Single changes to a nanobody against a Bacteroidota OmpA family protein

The starting design was a 114-residue nanobody (VHH): QVQLQESGGGLVQAGGSLRLSCAASGSNISNNAVGWYRQAPGKQREFVAISAGTTISYAGSVKGRFTISRDNAKNTVYLQMNSLEPEDTAVYYCNVHMDGDEYWGQGTQVTVSA

Its target was an OmpA family protein from Bacteroidota, possibly a single domain of it: MAKRIFESGSAAILPASVPELKKALLTLKNNVNMGMEIRGHTDDVGTEKYNLALSEARAKAVYDYLVSGGIEPSRLSYTGMGETQPIADNNTPEGRKQNRRTEFKVIAN

This is the structural model for those sequences.
């Protein structure tokens, strides 16, 4: 419930999300050859251009957090996906909440 | 419930400059993505610029001429428009998403004369 990384329309990392981001950081530190792609996603509220920029800014905020925690930039990438990859029904508040997400994809190990 | 008010529009000769302001009240927008859009008569509203965290993006038609910026102490986002062309004539709107909703200002008219 309070595990959302960002508030609506925001790319500022919520303090309540820090424990989950620390788990990602520890995983990367414990696996020195691991690479990770960070993908940002939105629901479908607003324009596609707005949502693309917001999702990229969210992915970048997580990227910056991990770099500041000591992860080499070459091990990470980030991509904003905007609203193009829903995992739930955008016609319900619950589905939109699920679509507002950040994914961590291992790209090397 | 955030309220947005654009200002700074007006009549300017081609080649001139204007700075638009998007002042927010009711809620702080420092952490929110804020976009600028415009609508010319008889055309659909189109994207102009967006500031989202450290990400800034511009429409190709304004890149290099327009600059988006913020003054968080004044809860305001700006659009500096340089080298204005008659094709930039439109009503300009700012937009923010907050609390699961999108909010728009009423718009400010920019008219660029030859």
């Amino acid at each position: 419930m309070a595990k959302r990384i960002f508030e609506s329309g925001s790319a500022a990392i919520l303090p309540a999300s820090v424990p989950e981001l620390k788990k990602a950081l520890l995983t990367l530190k414990n696996n020195v050859n691991m690479g990770m792609e960070i993908r940002g996603h939105t629901d479908d509220v607003g324009t596609e251009k707005y949502n693309l920029a917001l999702s990229e800014a969210r992915a970048k905020a997580v990227y910056d957090y991990l770099v500041s925690g000591g992860i080499e930039p070459s091990r990470l990438s980030y991509t904003g996906m905007g609203e193009t990859q829903p995992i739930a029904d955008n016609n319900t508040p619950e589905g939109r909440k699920q679509n507002r997400r950040t994914e961590f994809k291992v790209i090397a190990n | 419930q955030v309220q947005l008010q654009e200002s700074g529009g007006g009549l300017v000769q081609a080649g001139g400059s204007l700075r638009l302001s998007c002042a927010a009240s009711g809620s702080n927008i420092s952490n929110n993505a804020v976009g600028w859009y415009r609508q010319a008569p008889g055309k659909q509203r189109e994207f102009v610029a967006i500031s989202a965290g450290t990400t800034i993006s511009y429409a190709g038609s304004v890149k290099g001429r327009f600059t988006i910026s913020r003054d968080n102490a004044k809860n305001t986002v700006y659009l500096q428009m340089n080298s204005l062309e008659p094709e930039d004539t439109a009503v300009y709107y700012c937009n923010v998403h907050m609390d699961g909703d999108e909010y728009w200002g009423q718009g400010t008219q920019v008219t660029v004369s030859a």

All structures and binding effects here came from evaluating computer-built interfaces, and none was measured. Residues are numbered sequentially along each chain, not by an antibody scheme.

The binder's CDR1 lay along the target loop from Ser8 to Ala12, held largely by hydrogen bonds involving backbone atoms. CDR2 rested on the target helix bearing Tyr50, Ala53, Ala57 and Lys60, while CDR3 reached target Ser8, Val45, Gly46 and Tyr50. From the framework, binder Tyr37 and Phe47 met target Thr47 and Lys49, respectively.

1. The variant p.Asn31Thr changed a CDR1 residue that lay against target Ala12 and hydrogen-bonded through its backbone to target Ser10. Computed binding stayed about level, and the starting design remained the running best. Thr31 kept those contacts, adding another hydrogen bond to target Ser10 and a backbone bond with target Ala11, while binder Ala33 reached target Leu54. The extra contacts brought no clear advantage.

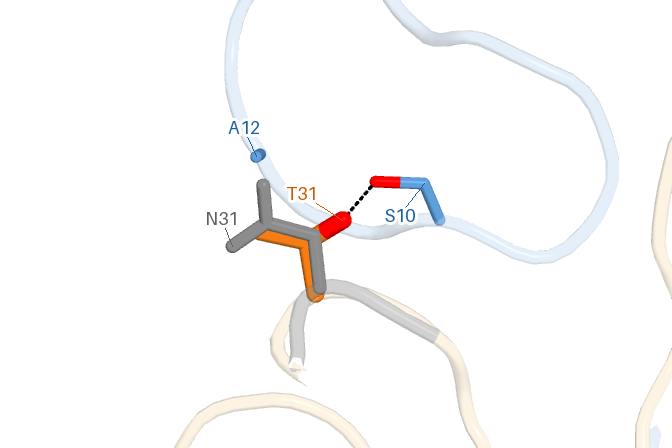
The p.Asn31Thr change beside target Ser10 and Ala12, with the old side chain gray, the new one orange and target residues blue. These views use one predicted model apiece and draw its polar contacts as dashes; the text goes by what most predictions agree on, which may be fewer bonds.

2. In CDR2, p.Thr55His replaced a threonine resting on target Ala57. The change was predicted to be harmless but no improvement, and was not kept. His55 lay against target Ala53 and Glu56 instead, and CDR1 gained contacts with target Gly9, Ala11 and Leu54. One patch of helix had apparently been traded for another of similar value.

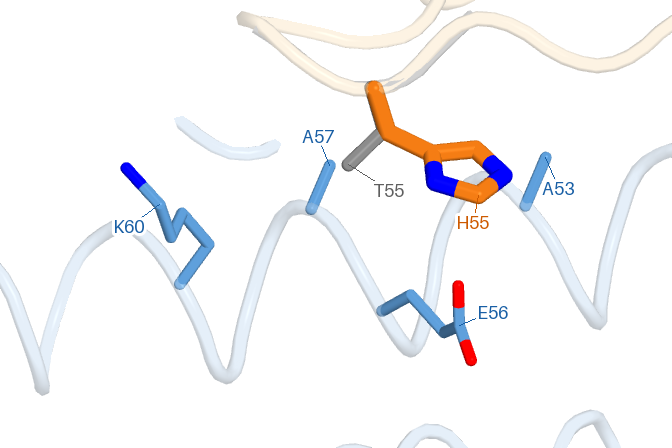
The p.Thr55His change with target Ala53, Glu56, Ala57 and Lys60.

3. The change p.Ser57Arg lengthened a CDR2 residue that had no lasting contact with the target. The calculation favored it, and it became the running best. Arg57 formed a salt bridge with target Glu56 and lay across target Leu52 and Ala53. Arginine probably suited this spot because its long stem could cover nonpolar helix surface while its positive tip reached the acid.

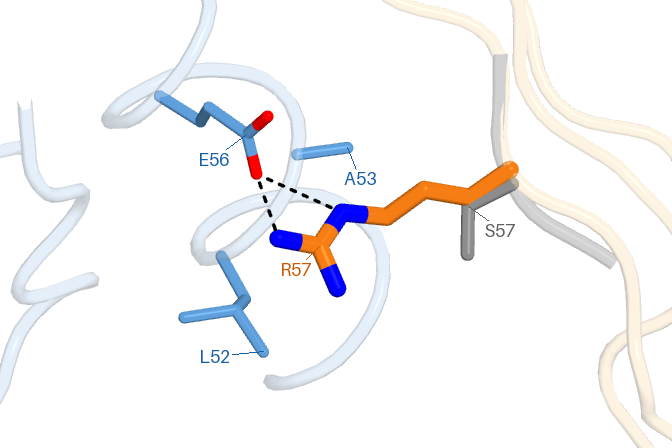
The p.Ser57Arg change with target Leu52, Ala53 and Glu56.

4. In CDR3, p.Glu102Gln removed the charge from a residue that only grazed target Val45 and Gly46. The predicted effect was strongly negative. No reliable binding arrangement emerged, and the glutamate's sparse contacts did not explain so large a loss.

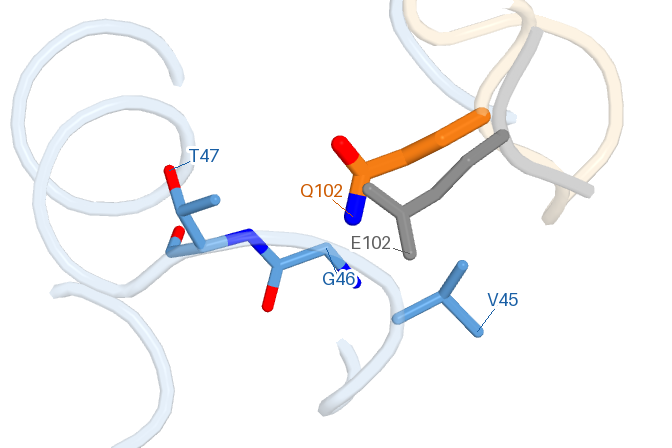
The p.Glu102Gln variant laid onto the earlier pose, near target Val45, Gly46 and Thr47.

5. With p.Asn31His, a ring replaced the CDR1 amide beside target Ala12, at the position whose backbone bonded to target Ser10. Computed binding went down. His31 preserved those contacts and added a backbone bond with target Ala11, and the backbone of binder Asp99 bonded to target Ser8. The contacts offered no reason for the decline.

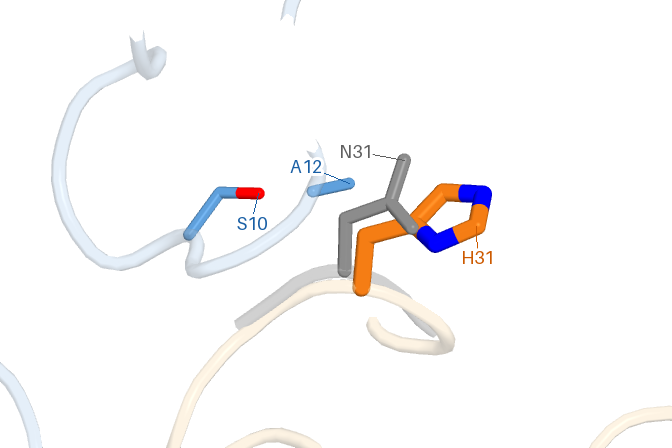
The p.Asn31His change with target Ser10 and Ala12.

6. The variant p.Arg57Ala shortened the side chain that paired with target Glu56 and covered target Leu52 and Ala53. It was disfavored by the calculation, so arginine stayed. Like the original serine, binder Ala57 made no stable contact, and a backbone bond gained between binder Asp99 and target Ser8 did not compensate. This supported a role for arginine's reach, its charge or both.

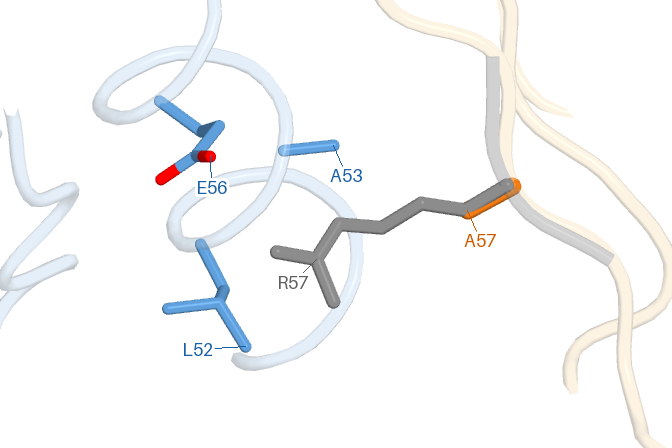
The p.Arg57Ala change with target Leu52, Ala53 and Glu56.

7. At the end of CDR1, p.Gly35Lys replaced a glycine in faint contact with target Tyr50. It was predicted to be very harmful. The binder could not be placed with confidence, perhaps because a long, charged side chain found neither room nor a partner beside the tyrosine ring.

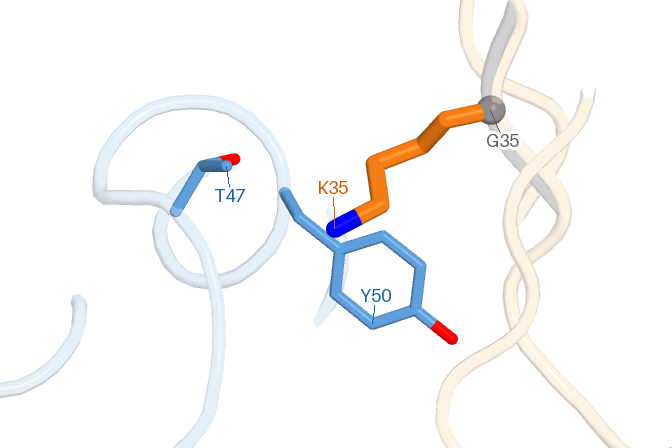
The p.Gly35Lys variant laid onto the earlier pose, near target Thr47 and Tyr50.

8. The change p.Asn95Phe put an aromatic ring at a CDR3 position that also just brushed target Tyr50. Computed binding fell sharply, and no dependable complex was obtained. Aromatic rings can stack well, but the space here may have been too tight for another.

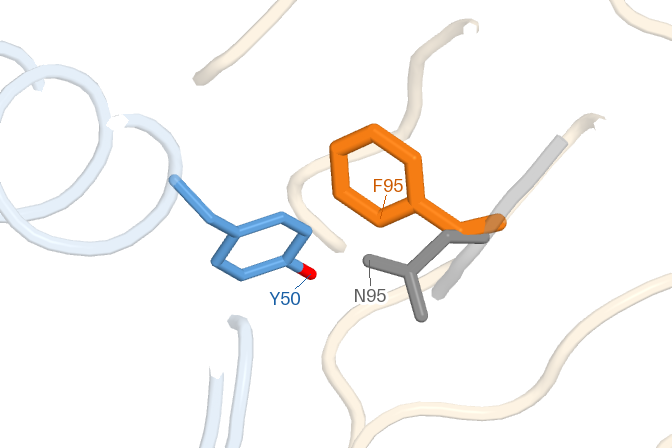
The p.Asn95Phe variant laid onto the earlier pose, beside target Tyr50.

9. In CDR3, p.His97Leu replaced a histidine that hydrogen-bonded to the backbone of target Val45, touched target Gly46 and Tyr50, and bonded to that tyrosine through its own backbone. The predicted effect was positive, and Leu97 joined Arg57 in the running best. Leucine gave up the bond to Val45 but nestled against target Val45, Gly46 and Tyr50, keeping the backbone bond to the tyrosine. Binder Asn95 also settled against target Tyr50, while binder Asn31 left target Ala12. Nonpolar fit seemed to be worth more here than the lost hydrogen bond.

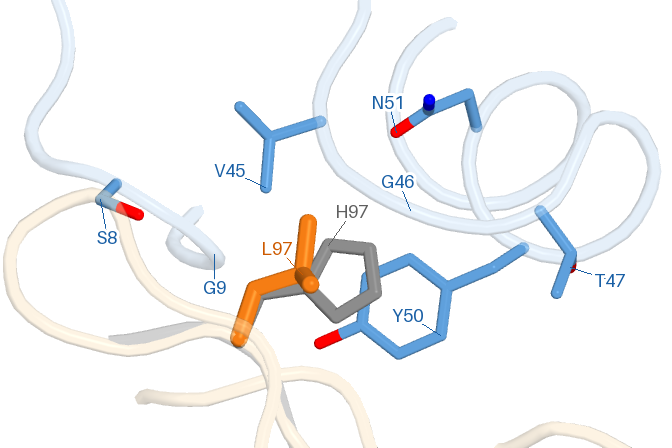
The p.His97Leu change among target residues including Val45, Gly46 and Tyr50.

10. The variant p.Leu97Ala trimmed the side chain lying against target Val45, Gly46 and Tyr50. The calculation strongly disfavored it. Ala97 kept its contact and backbone bond with the tyrosine but no longer reached Val45 or Gly46, and binder Asn95 lost its contact with target Tyr50. A methyl group was probably too small to fill the space that histidine or leucine had occupied.

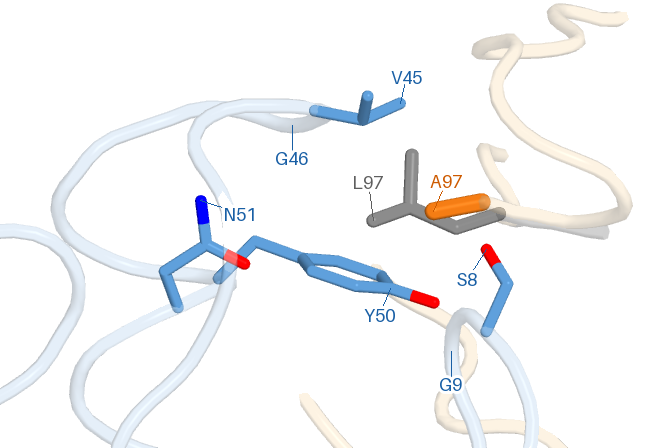
The p.Leu97Ala change among target residues including Val45, Gly46 and Tyr50.

11. With p.Ala33Val, a branched side chain replaced a CDR1 alanine that touched target Tyr50 and made backbone hydrogen bonds to target Gly9 and Tyr50. Computed binding dropped steeply. The binder was modelled in a different pose, with Val33 only skimming target Lys29 and Asn30. The added bulk may have prevented the close approach those backbone bonds required.

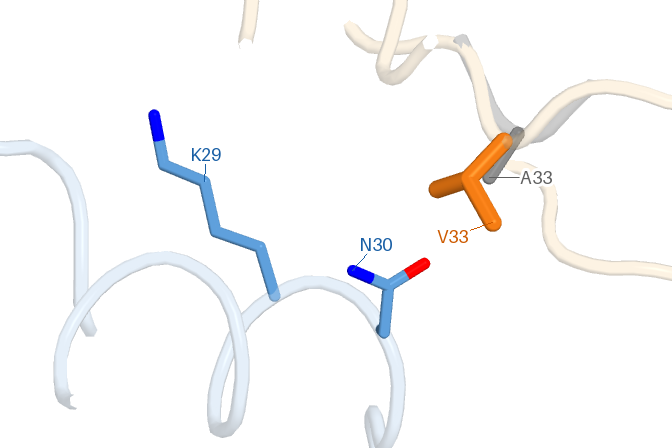
The p.Ala33Val change near target Lys29 and Asn30, with the old binder laid onto the new pose.

12. In CDR2, p.Gly53Ile changed a glycine that lightly touched target Ala57. A large negative effect was predicted, with no trustworthy placement of the binder. Isoleucine may have crowded the target helix, or the binder loop may have needed a backbone shape that glycine adopts more easily.

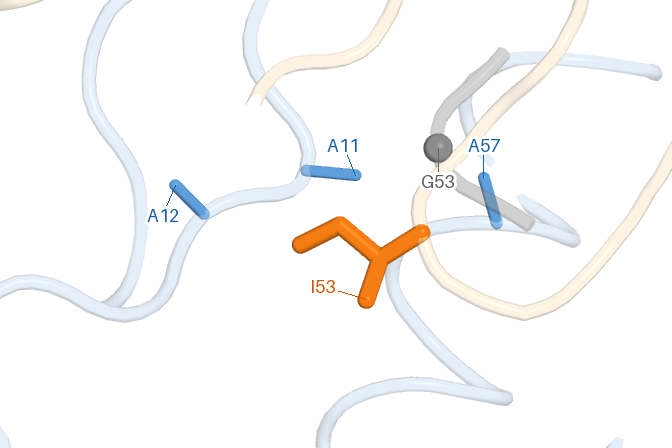
The p.Gly53Ile change with target Ala11, Ala12 and Ala57.

13. The change p.Thr55Phe enlarged a CDR2 residue that by then rested on target Ala53, Glu56 and Ala57. It was predicted to be harmful. Phe55 touched the same residues, but binder Ala52 and Arg57 came away from target Ala53, and binder Thr54 lost its hydrogen bond to target Lys60. Since histidine had been tolerated in the starting design, the larger, nonpolar ring may have been just enough to displace its neighbors.

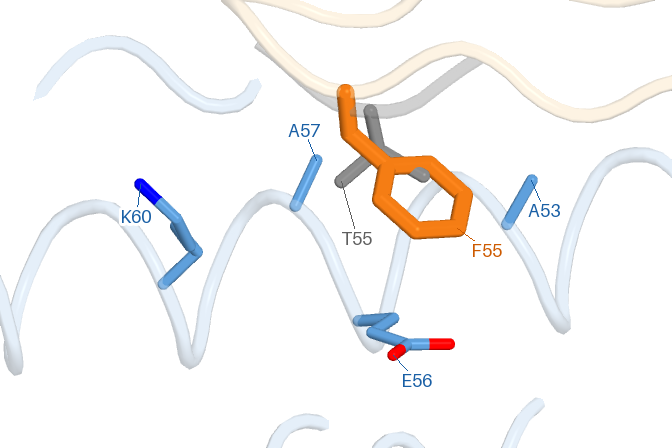
The p.Thr55Phe change with target Ala53, Glu56, Ala57 and Lys60.

14. The variant p.Gly53Leu replaced the glycine near target Ala57 with a residue that branches farther from the backbone than isoleucine. It was heavily disfavored by the calculation and gave no convincing complex. The position of the branch therefore seemed not to be the main difficulty.

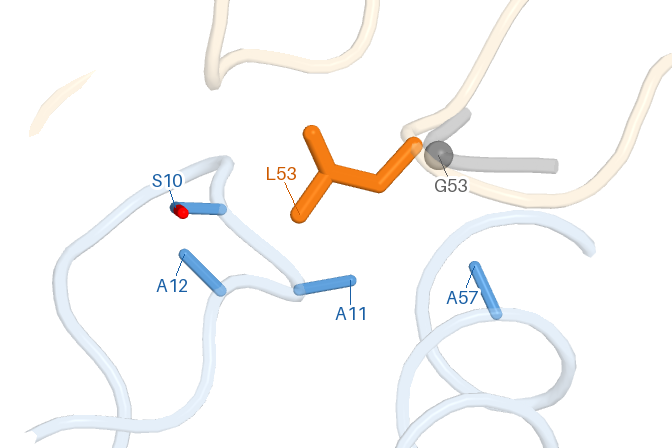
The p.Gly53Leu variant laid onto the earlier pose, near target Ser10, Ala11, Ala12 and Ala57.

15. In CDR3, p.Asp99Phe exchanged an acid in marginal contact with target Ser8 for a hydrophobic ring. Computed binding went far down, and the binder's position was left uncertain. The contacts did not account for this, although aspartate might have helped shape the turn that presented binder Gly100 to target Ser8.

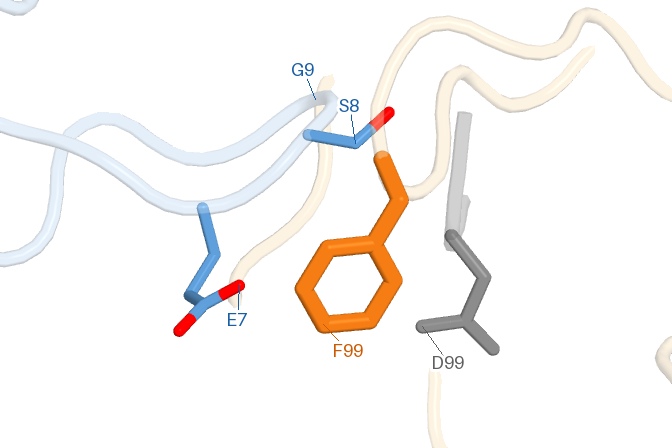
The p.Asp99Phe variant laid onto the earlier pose, near target Glu7, Ser8 and Gly9.

16. With p.Gly53Val, the glycine bordering target Ala57 received a side chain smaller than leucine or isoleucine. The predicted effect was severely negative, and no reliable pose was found. All three replacements pointed to a need for glycine's small size or backbone freedom, without distinguishing between the two.

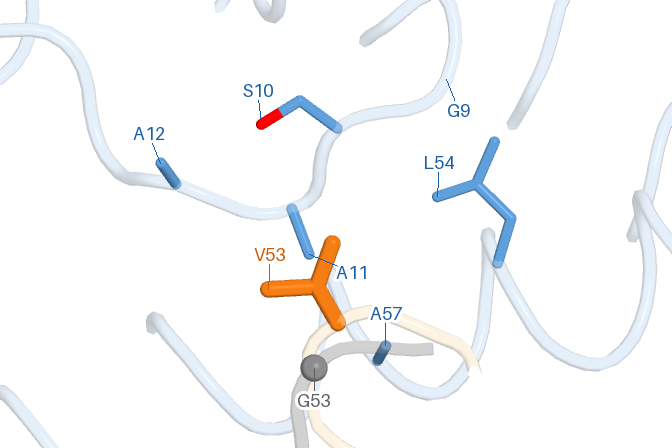
The p.Gly53Val variant laid onto the earlier pose, near target residues including Ala11, Leu54 and Ala57.

The best design overall was p.Ser57Arg + p.His97Leu. The calculation favored it greatly over the start, and its interface was predicted with confidence.

Final sequence: QVQLQESGGGLVQAGGSLRLSCAASGSNISNNAVGWYRQAPGKQREFVAISAGTTIRYAGSVKGRFTISRDNAKNTVYLQMNSLEPEDTAVYYCNVLMDGDEYWGQGTQVTVSA

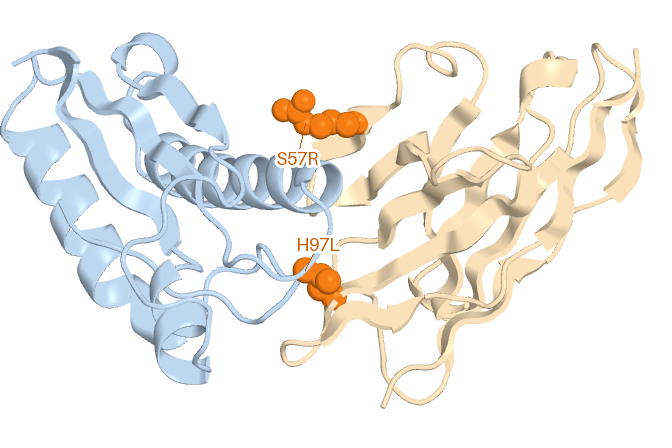
The final complex, with the target pale blue, the binder pale orange and binder Arg57 and Leu97 as orange spheres.

For this target, the predictions favored a binder that surrounded target Tyr50 with Ala33, Ile50, Asn95 and a medium-sized nonpolar residue at position 97, where leucine also reached target Val45 and Gly46. Along the helix, they favored a long, positive side chain at binder position 57 to meet target Glu56. Binder residues 31 to 33 and Gly100 held the target's Ser8 to Ser10 loop through hydrogen bonds involving the backbone. Binder Tyr37, Phe47, Ala52 and Thr54 supplied further contacts, though, like Ile50, they were never varied.

The predictions argued against adding bulk at binder Ala33, Gly35, Gly53 or Asn95, and against shortening Arg57 or Leu97 to alanine. They preferred asparagine or threonine to histidine at binder position 31, and threonine to phenylalanine at 55. They also favored keeping binder Asp99 and Glu102, whose light contact with the target was a poor guide to how freely they could be changed.